Client: The target is the BRCT domain of human SMC5-SMC6 complex localization factor protein 1: MTGFKMEEKEALVKLLLKLDCTFIKSEKYKNCTHLIAERLCKSEKFLAACAAGKWILTKDYIIHSA

The starting minibinder is: SDDAIMIEAKNPEKLKGYKNLSKALYEALKKSGIPESEIDDYYKKVAKDKGDKKIVKKILDKLSDDIFLEFLKSFKKRQ

The predicted pose of the binder on its target:
């Protein structure tokens, strides 16, 4: 999880553990329920998640929801 | 590289964020001059986890940076 500070990474992990979810480990976009992006950029995963109609979560959203 | 994290949530309704961006992205791709047949092919392949490097690169190269920024601004305003 590059782009996240250590404290932010720990908060994210704790939140995700509470939500009964699994990480999808892939270099490519794979079918998922949520995409978590540190920055909203023109990238394969971000565009694919938007195209597929998945939930998009940002670092700011996660931090403010924790 | 692409550092975005993909997750499969058992109860996706408990973790909400931004959604309903599919149509806005389609219009951004169309505005960038990408033929609808290519956009439709991309959407179909992404939905089936069949987006290969070739079509992904073609879409990323053709999507205008300025139009992408406009898409992001509308994304944040829909919040």
């Amino acid at each position: 999880m590059t782009g996240f500070k250590m404290e932010e990474k720990e908060a994210l992990v704790k939140l995700l553990l509470k939500l009964d979810c699994t990480f999808i480990k892939s270099e490519k976009y794979k079918n998922c329920t949520h995409l978590i992006a540190e920055r909203l950029c023109k990238s394969e995963k971000f565009l694919a998640a938007c195209a597929a109609g998945k939930w998009i979560l940002t670092k700011d959203y996660i931090i403010h929801s924790a | 590289s692409d550092d975005a994290i993909m997750i499969e949530a058992k109860n996706p309704e408990k973790l909400k964020g931004y959604k309903n961006l599919s149509k806005a992205l389609y219009e951004a791709l169309k505005k960038s001059g990408i033929p609808e047949s290519e956009i439709d092919d991309y959407y179909k392949k992404v939905a089936k986890d069949k987006g290969d490097k070739k079509i992904v690169k073609k879409i990323l190269d053709k999507l205008s940076d300025d139009i992408f920024l406009e898409f992001l601004k509308s994304f944040k305003k829909r919040q």

Consultant: All structures and binding changes here are computed predictions, not observations.

Client: Round one makes binder substitutions Gly17Glu and Tyr43Phe. Loop residue Gly17 grazes the target's Trp55 strand; helical Tyr43 contacts target Ala51.

Consultant: A predicted gain, so this becomes the working design. Phe43 keeps its contact, while Glu17 meets target Leu57 and Tyr61 and hydrogen-bonds to Thr58. That may anchor the loop, though neither substitution is tested alone.

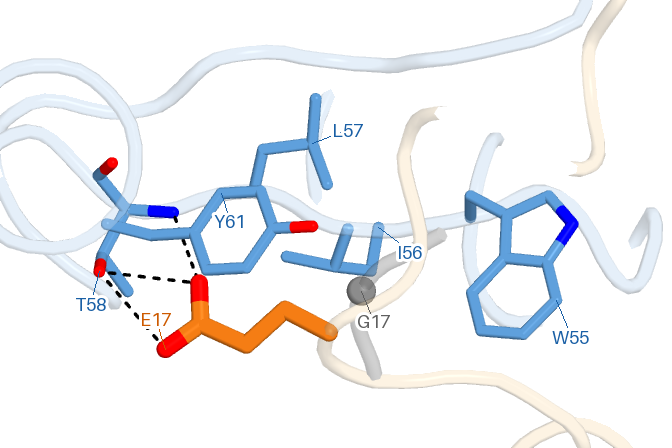
Gly17Glu beside target Thr58 and Tyr61, with the old side chain gray, the new orange and target residues blue. Each close-up shows one of several predicted models, with close polar atoms joined by dashes; the text follows the consensus of the predictions, so the two can differ.

Client: What about Met6Asn with Asp65Gln? Strand residue Met6 lies against target Ile24, Tyr29, Lys30, Cys32 and Lys45; helical Asp65 salt-bridges target Lys42.

Consultant: Predicted affinity is far lower. Asn6 keeps the backbone pairing but packs against only target Tyr29 and Cys32, and neutral Gln65 loses the salt bridge. Either loss could matter.

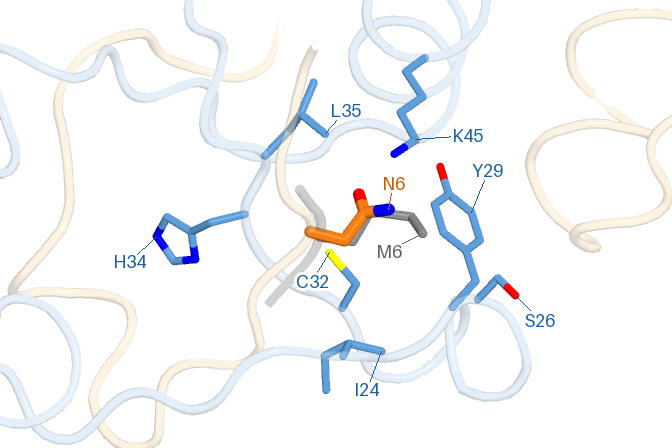
Met6Asn among target Ile24, Tyr29 and Cys32.

Client: Round three combines Glu17Gly, removing the side chain at target Thr58, with helix substitutions Leu21Gln and Ser37Lys. Leu21 touches target Cys50; Ser37 has no lasting partner.

Consultant: It ranks about level, and the working design stays. Gln21 still meets Cys50, Lys37 stays free, and Gly17 gives up the hydrogen bonds. Those may be dispensable, or the other substitutions may compensate.

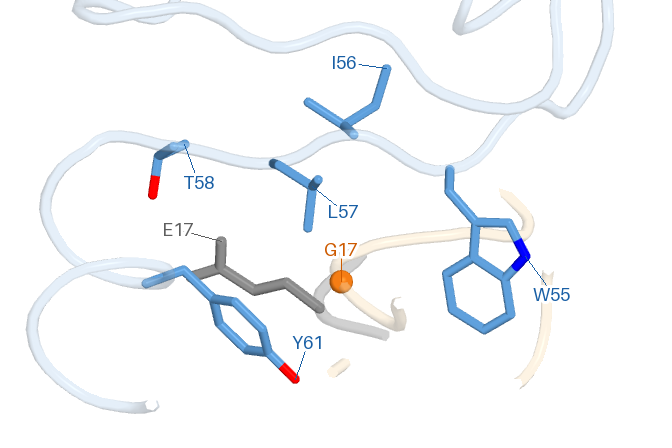
Glu17Gly near target Leu57, Thr58 and Tyr61.

Client: And Asp49Gly with Val56Ser? Loop residue Asp49 contacts target Lys30 and Asn31; helical Val56 rests on target Glu44.

Consultant: The pair is expected to help and is kept. Gly49 makes only light contact, and Ser56 stays against Glu44. Glycine may ease the loop's turn, or serine may better suit a charged neighbor.

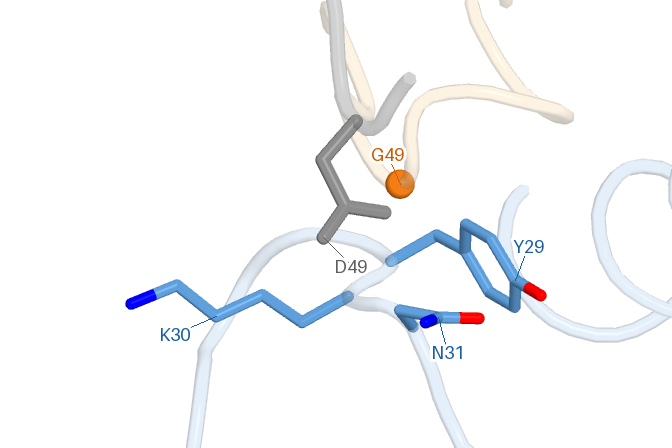
Asp49Gly beside target Tyr29, Lys30 and Asn31.

Client: Round five tries Ile5Phe and Gly51Val. Strand residue Ile5 sits against target Phe23 and Ile36; loop residue Gly51 pairs backbones with target Tyr29.

Consultant: This ranks lower. Phe5 additionally reaches target Lys9, Leu12 and Leu16, while Val51 trades its backbone bond for packing against target Tyr29 and Glu44. Extra contacts need not mean a better fit.

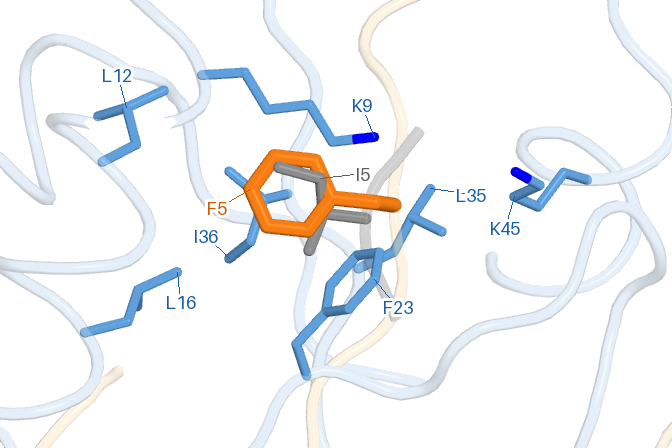
Ile5Phe among target Leu12, Leu16, Phe23 and Ile36.

Client: How about the loop substitutions Lys10Asn and Tyr18Phe? The old residues pair backbones with target Asp20 and Ile56, respectively.

Consultant: Predicted binding is essentially unchanged, so neither is adopted. Both backbone bonds persist, and Asn10 adds a hydrogen bond to Asp20. The main chain may matter most here.

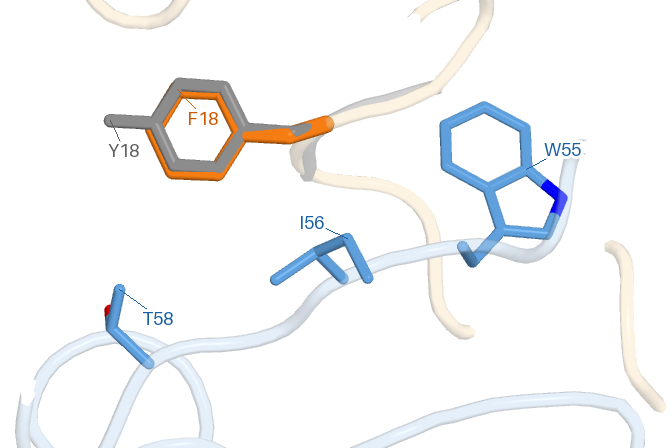
Tyr18Phe near target Trp55, Ile56 and Thr58.

Client: Next come Ser22Tyr and Lys53Asn, both in helices. Ser22 bonds through its backbone to target Cys50 and touches Ala51; Lys53 contacts target Glu27 and Lys28.

Consultant: A predicted loss. Tyr22 retains serine's contacts, but Asn53 disengages. Either that lost packing or tyrosine's bulk could be responsible.

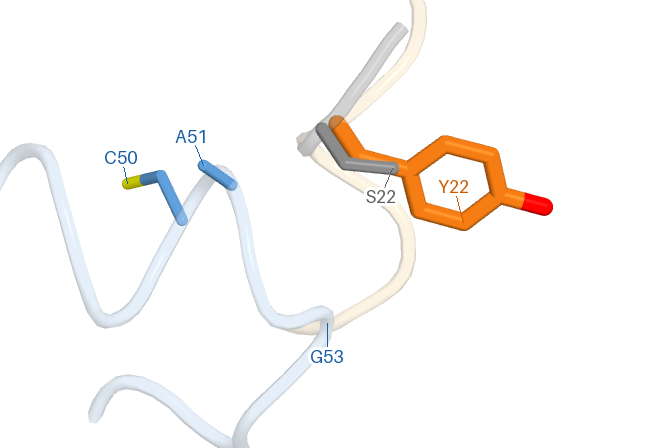
Ser22Tyr beside target Cys50 and Ala51.

Client: Round eight pairs Ile5Phe, at target Phe23 and Ile36, with Glu17Gly, at target Thr58.

Consultant: It is predicted to bind more weakly. Phe5 finds no new partners, Gly17 loses the Thr58 bonds, and binder Ile7 slips off target Leu16 and Ile36. The ring may disturb the strand's seating.

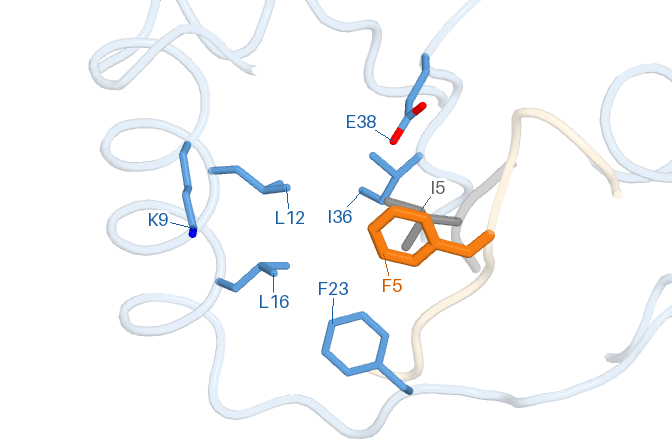
Ile5Phe with target Leu16, Phe23 and Ile36.

Client: What of Ile7Met and Lys53Tyr? Strand residue Ile7 nestles among target Leu16, Cys21, Phe23, His34 and Ile36; Lys53 lies along target Glu27 and Lys28.

Consultant: The predicted loss is large. Met7 keeps its backbone bonds but loses Leu16, and Tyr53 retains only Lys28. Branched isoleucine may hold the strand better, though these modest changes hardly explain the size.

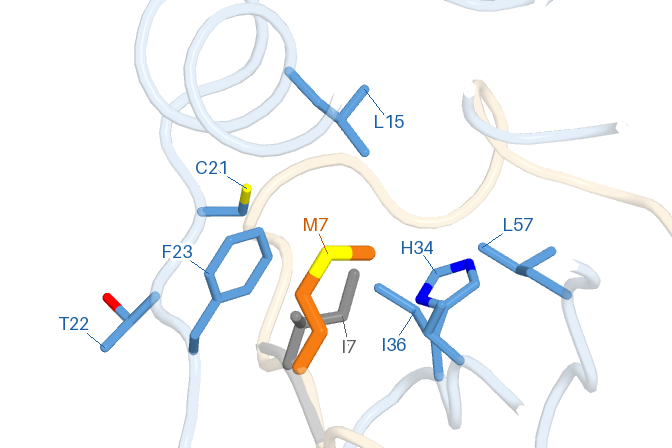
Ile7Met among target Cys21, Phe23, His34 and Ile36.

Client: Round ten makes Asn11Tyr, Lys19Ile and Phe75Ile. In the loop, Asn11 brushes target Asp20 and Lys19 contacts target Trp55. Helical Phe75 touches target Leu40, Phe46 and Ile56.

Consultant: Predicted affinity is higher, and all three join the working design. Tyr11 rests against Asp20 and Ile19 against Trp55, while Ile75 only skims Leu40. Better loop packing, including a hydrophobic partner for tryptophan, may outweigh the lost helix contacts.

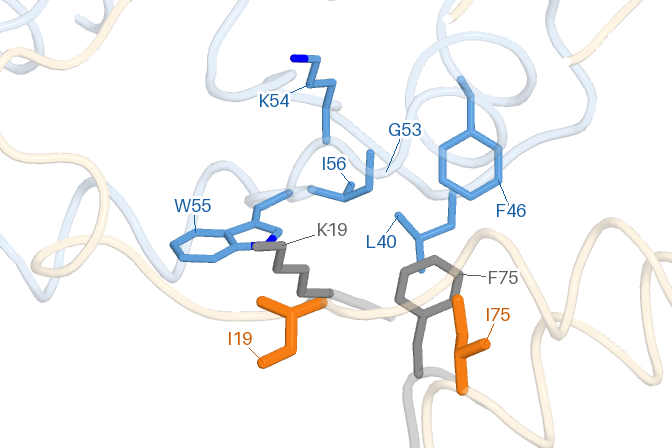
Lys19Ile and Phe75Ile with target Leu40, Phe46 and Trp55.

Client: And Ser22Ile with Phe68Thr? Ser22 adjoins target Cys50 and Ala51; helical Phe68 covers target Cys41, Lys42, Phe46 and Leu47.

Consultant: That ranks far lower. No reliable binding arrangement emerges, so the new contacts are unknown. Crowding at position 22 and losing the aromatic ring are both plausible causes.

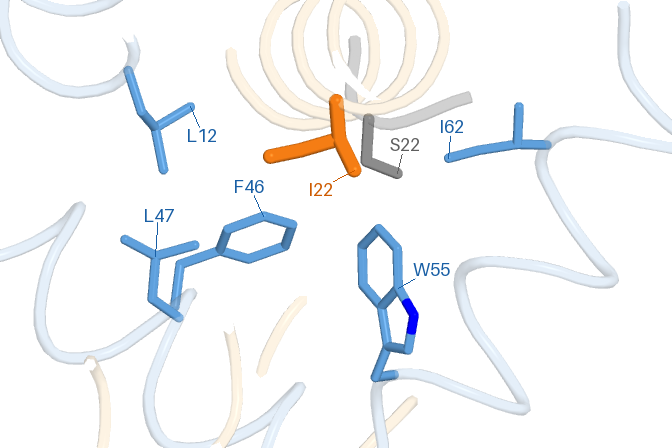
Ser22Ile, with the old binder overlaid on the new pose, near target Phe46, Leu47 and Trp55.

Client: Round twelve brings Pro12Thr, Glu17Leu and Ser22Val. Loop residue Pro12 bonds through its backbone to target His34, Glu17 to target Thr58, and Ser22 to target Cys50.

Consultant: These are expected to hurt greatly. The binder cannot be placed with confidence. Threonine may loosen the loop, leucine cannot make glutamate's side-chain hydrogen bonds, and valine may crowd serine's site.

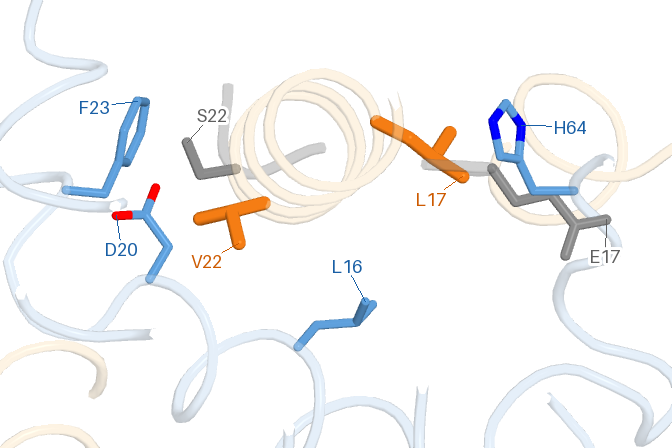
Glu17Leu and Ser22Val, with the old binder overlaid on the new pose, near target Leu16, Asp20 and Phe23.

Client: What about Lys14Trp with Ser22Leu? Loop residue Lys14 scarcely reaches target Tyr61; Ser22 still sits at target Cys50 and Ala51.

Consultant: Another large predicted loss, again with uncertain placement. Every variant enlarging Ser22 ranks lower, which suggests limited room there, although each carries other substitutions.

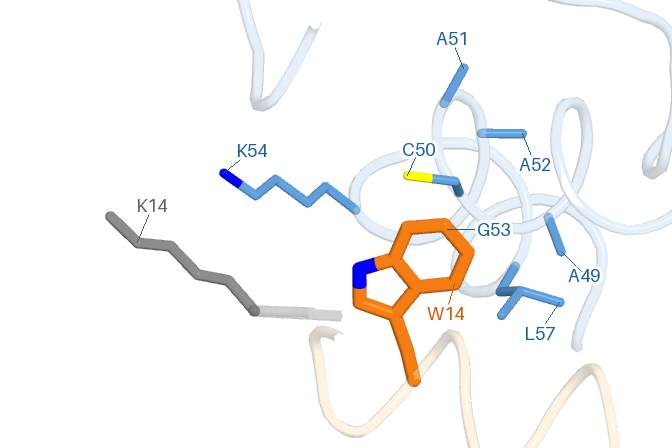
Lys14Trp, with the old binder overlaid on the new pose, near target Cys50, Ala51 and Lys54.

Client: Round fourteen combines Ile5Phe and Leu63Phe. Ile5 now touches target Phe4, Lys9, Phe23 and Ile36; loop residue Leu63 contacts target Lys42 and Leu47.

Consultant: It is predicted to bind much more weakly. Phe63 keeps leucine's contacts, but Phe5 exchanges target Phe4 and Lys9 for Leu12 and Leu16. Binder Asp2 also loses hydrogen bonds to target Glu44 and Lys45, so added bulk may displace the binder's N-terminus.

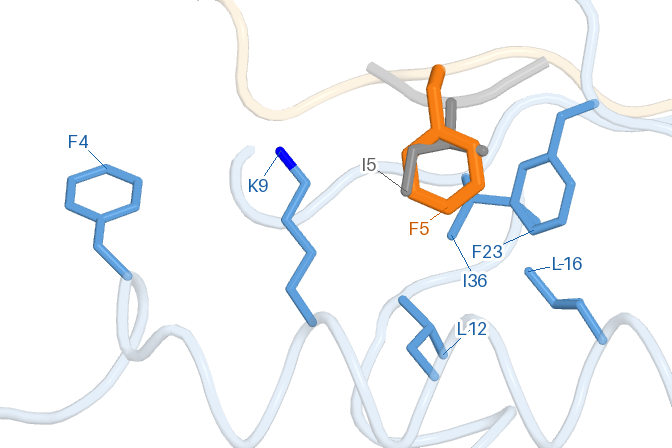
Ile5Phe among target Phe4, Leu12, Leu16 and Phe23.

Client: Which design ranks highest overall?

Consultant: The working design from round ten, which ranks far above the start and has a confidently predicted interface. It carries Asn11Tyr, Gly17Glu, Lys19Ile, Tyr43Phe, Asp49Gly, Val56Ser and Phe75Ile: SDDAIMIEAKYPEKLKEYINLSKALYEALKKSGIPESEIDDYFKKVAKGKGDKKISKKILDKLSDDIFLEFLKSIKKRQ

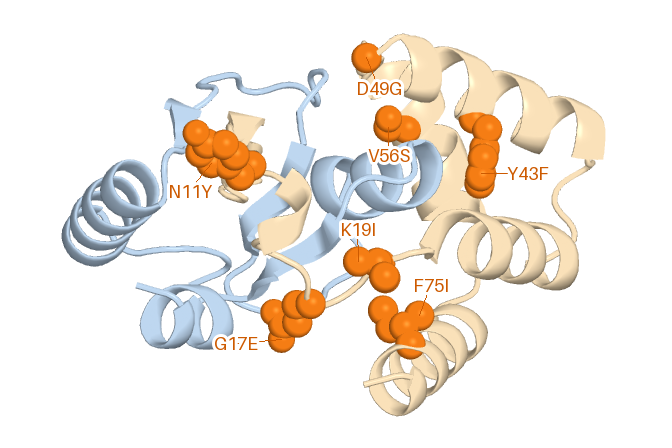
The final complex, with the target pale blue, the binder pale orange and substituted side chains as orange spheres.

Client: So what does this target want from a binder?

Consultant: The predictions favor a backbone-paired strand with hydrophobic Ile5, Met6 and Ile7 around target Phe23, Tyr29 and Ile36. Binder Leu25, Leu60, Leu63 and Phe68 cover target Leu47, while acidic Asp65 meets target Lys42.

They also favor, as groups, Glu17 with Phe43, small Gly49 with Ser56, and aromatic Tyr11 with aliphatic Ile19 and Ile75. They disfavor phenylalanine at binder position 5, a short polar residue at 6, methionine at 7, enlarging Ser22 and replacing Lys53. Because substitutions always come in combination, each single-position preference remains an inference.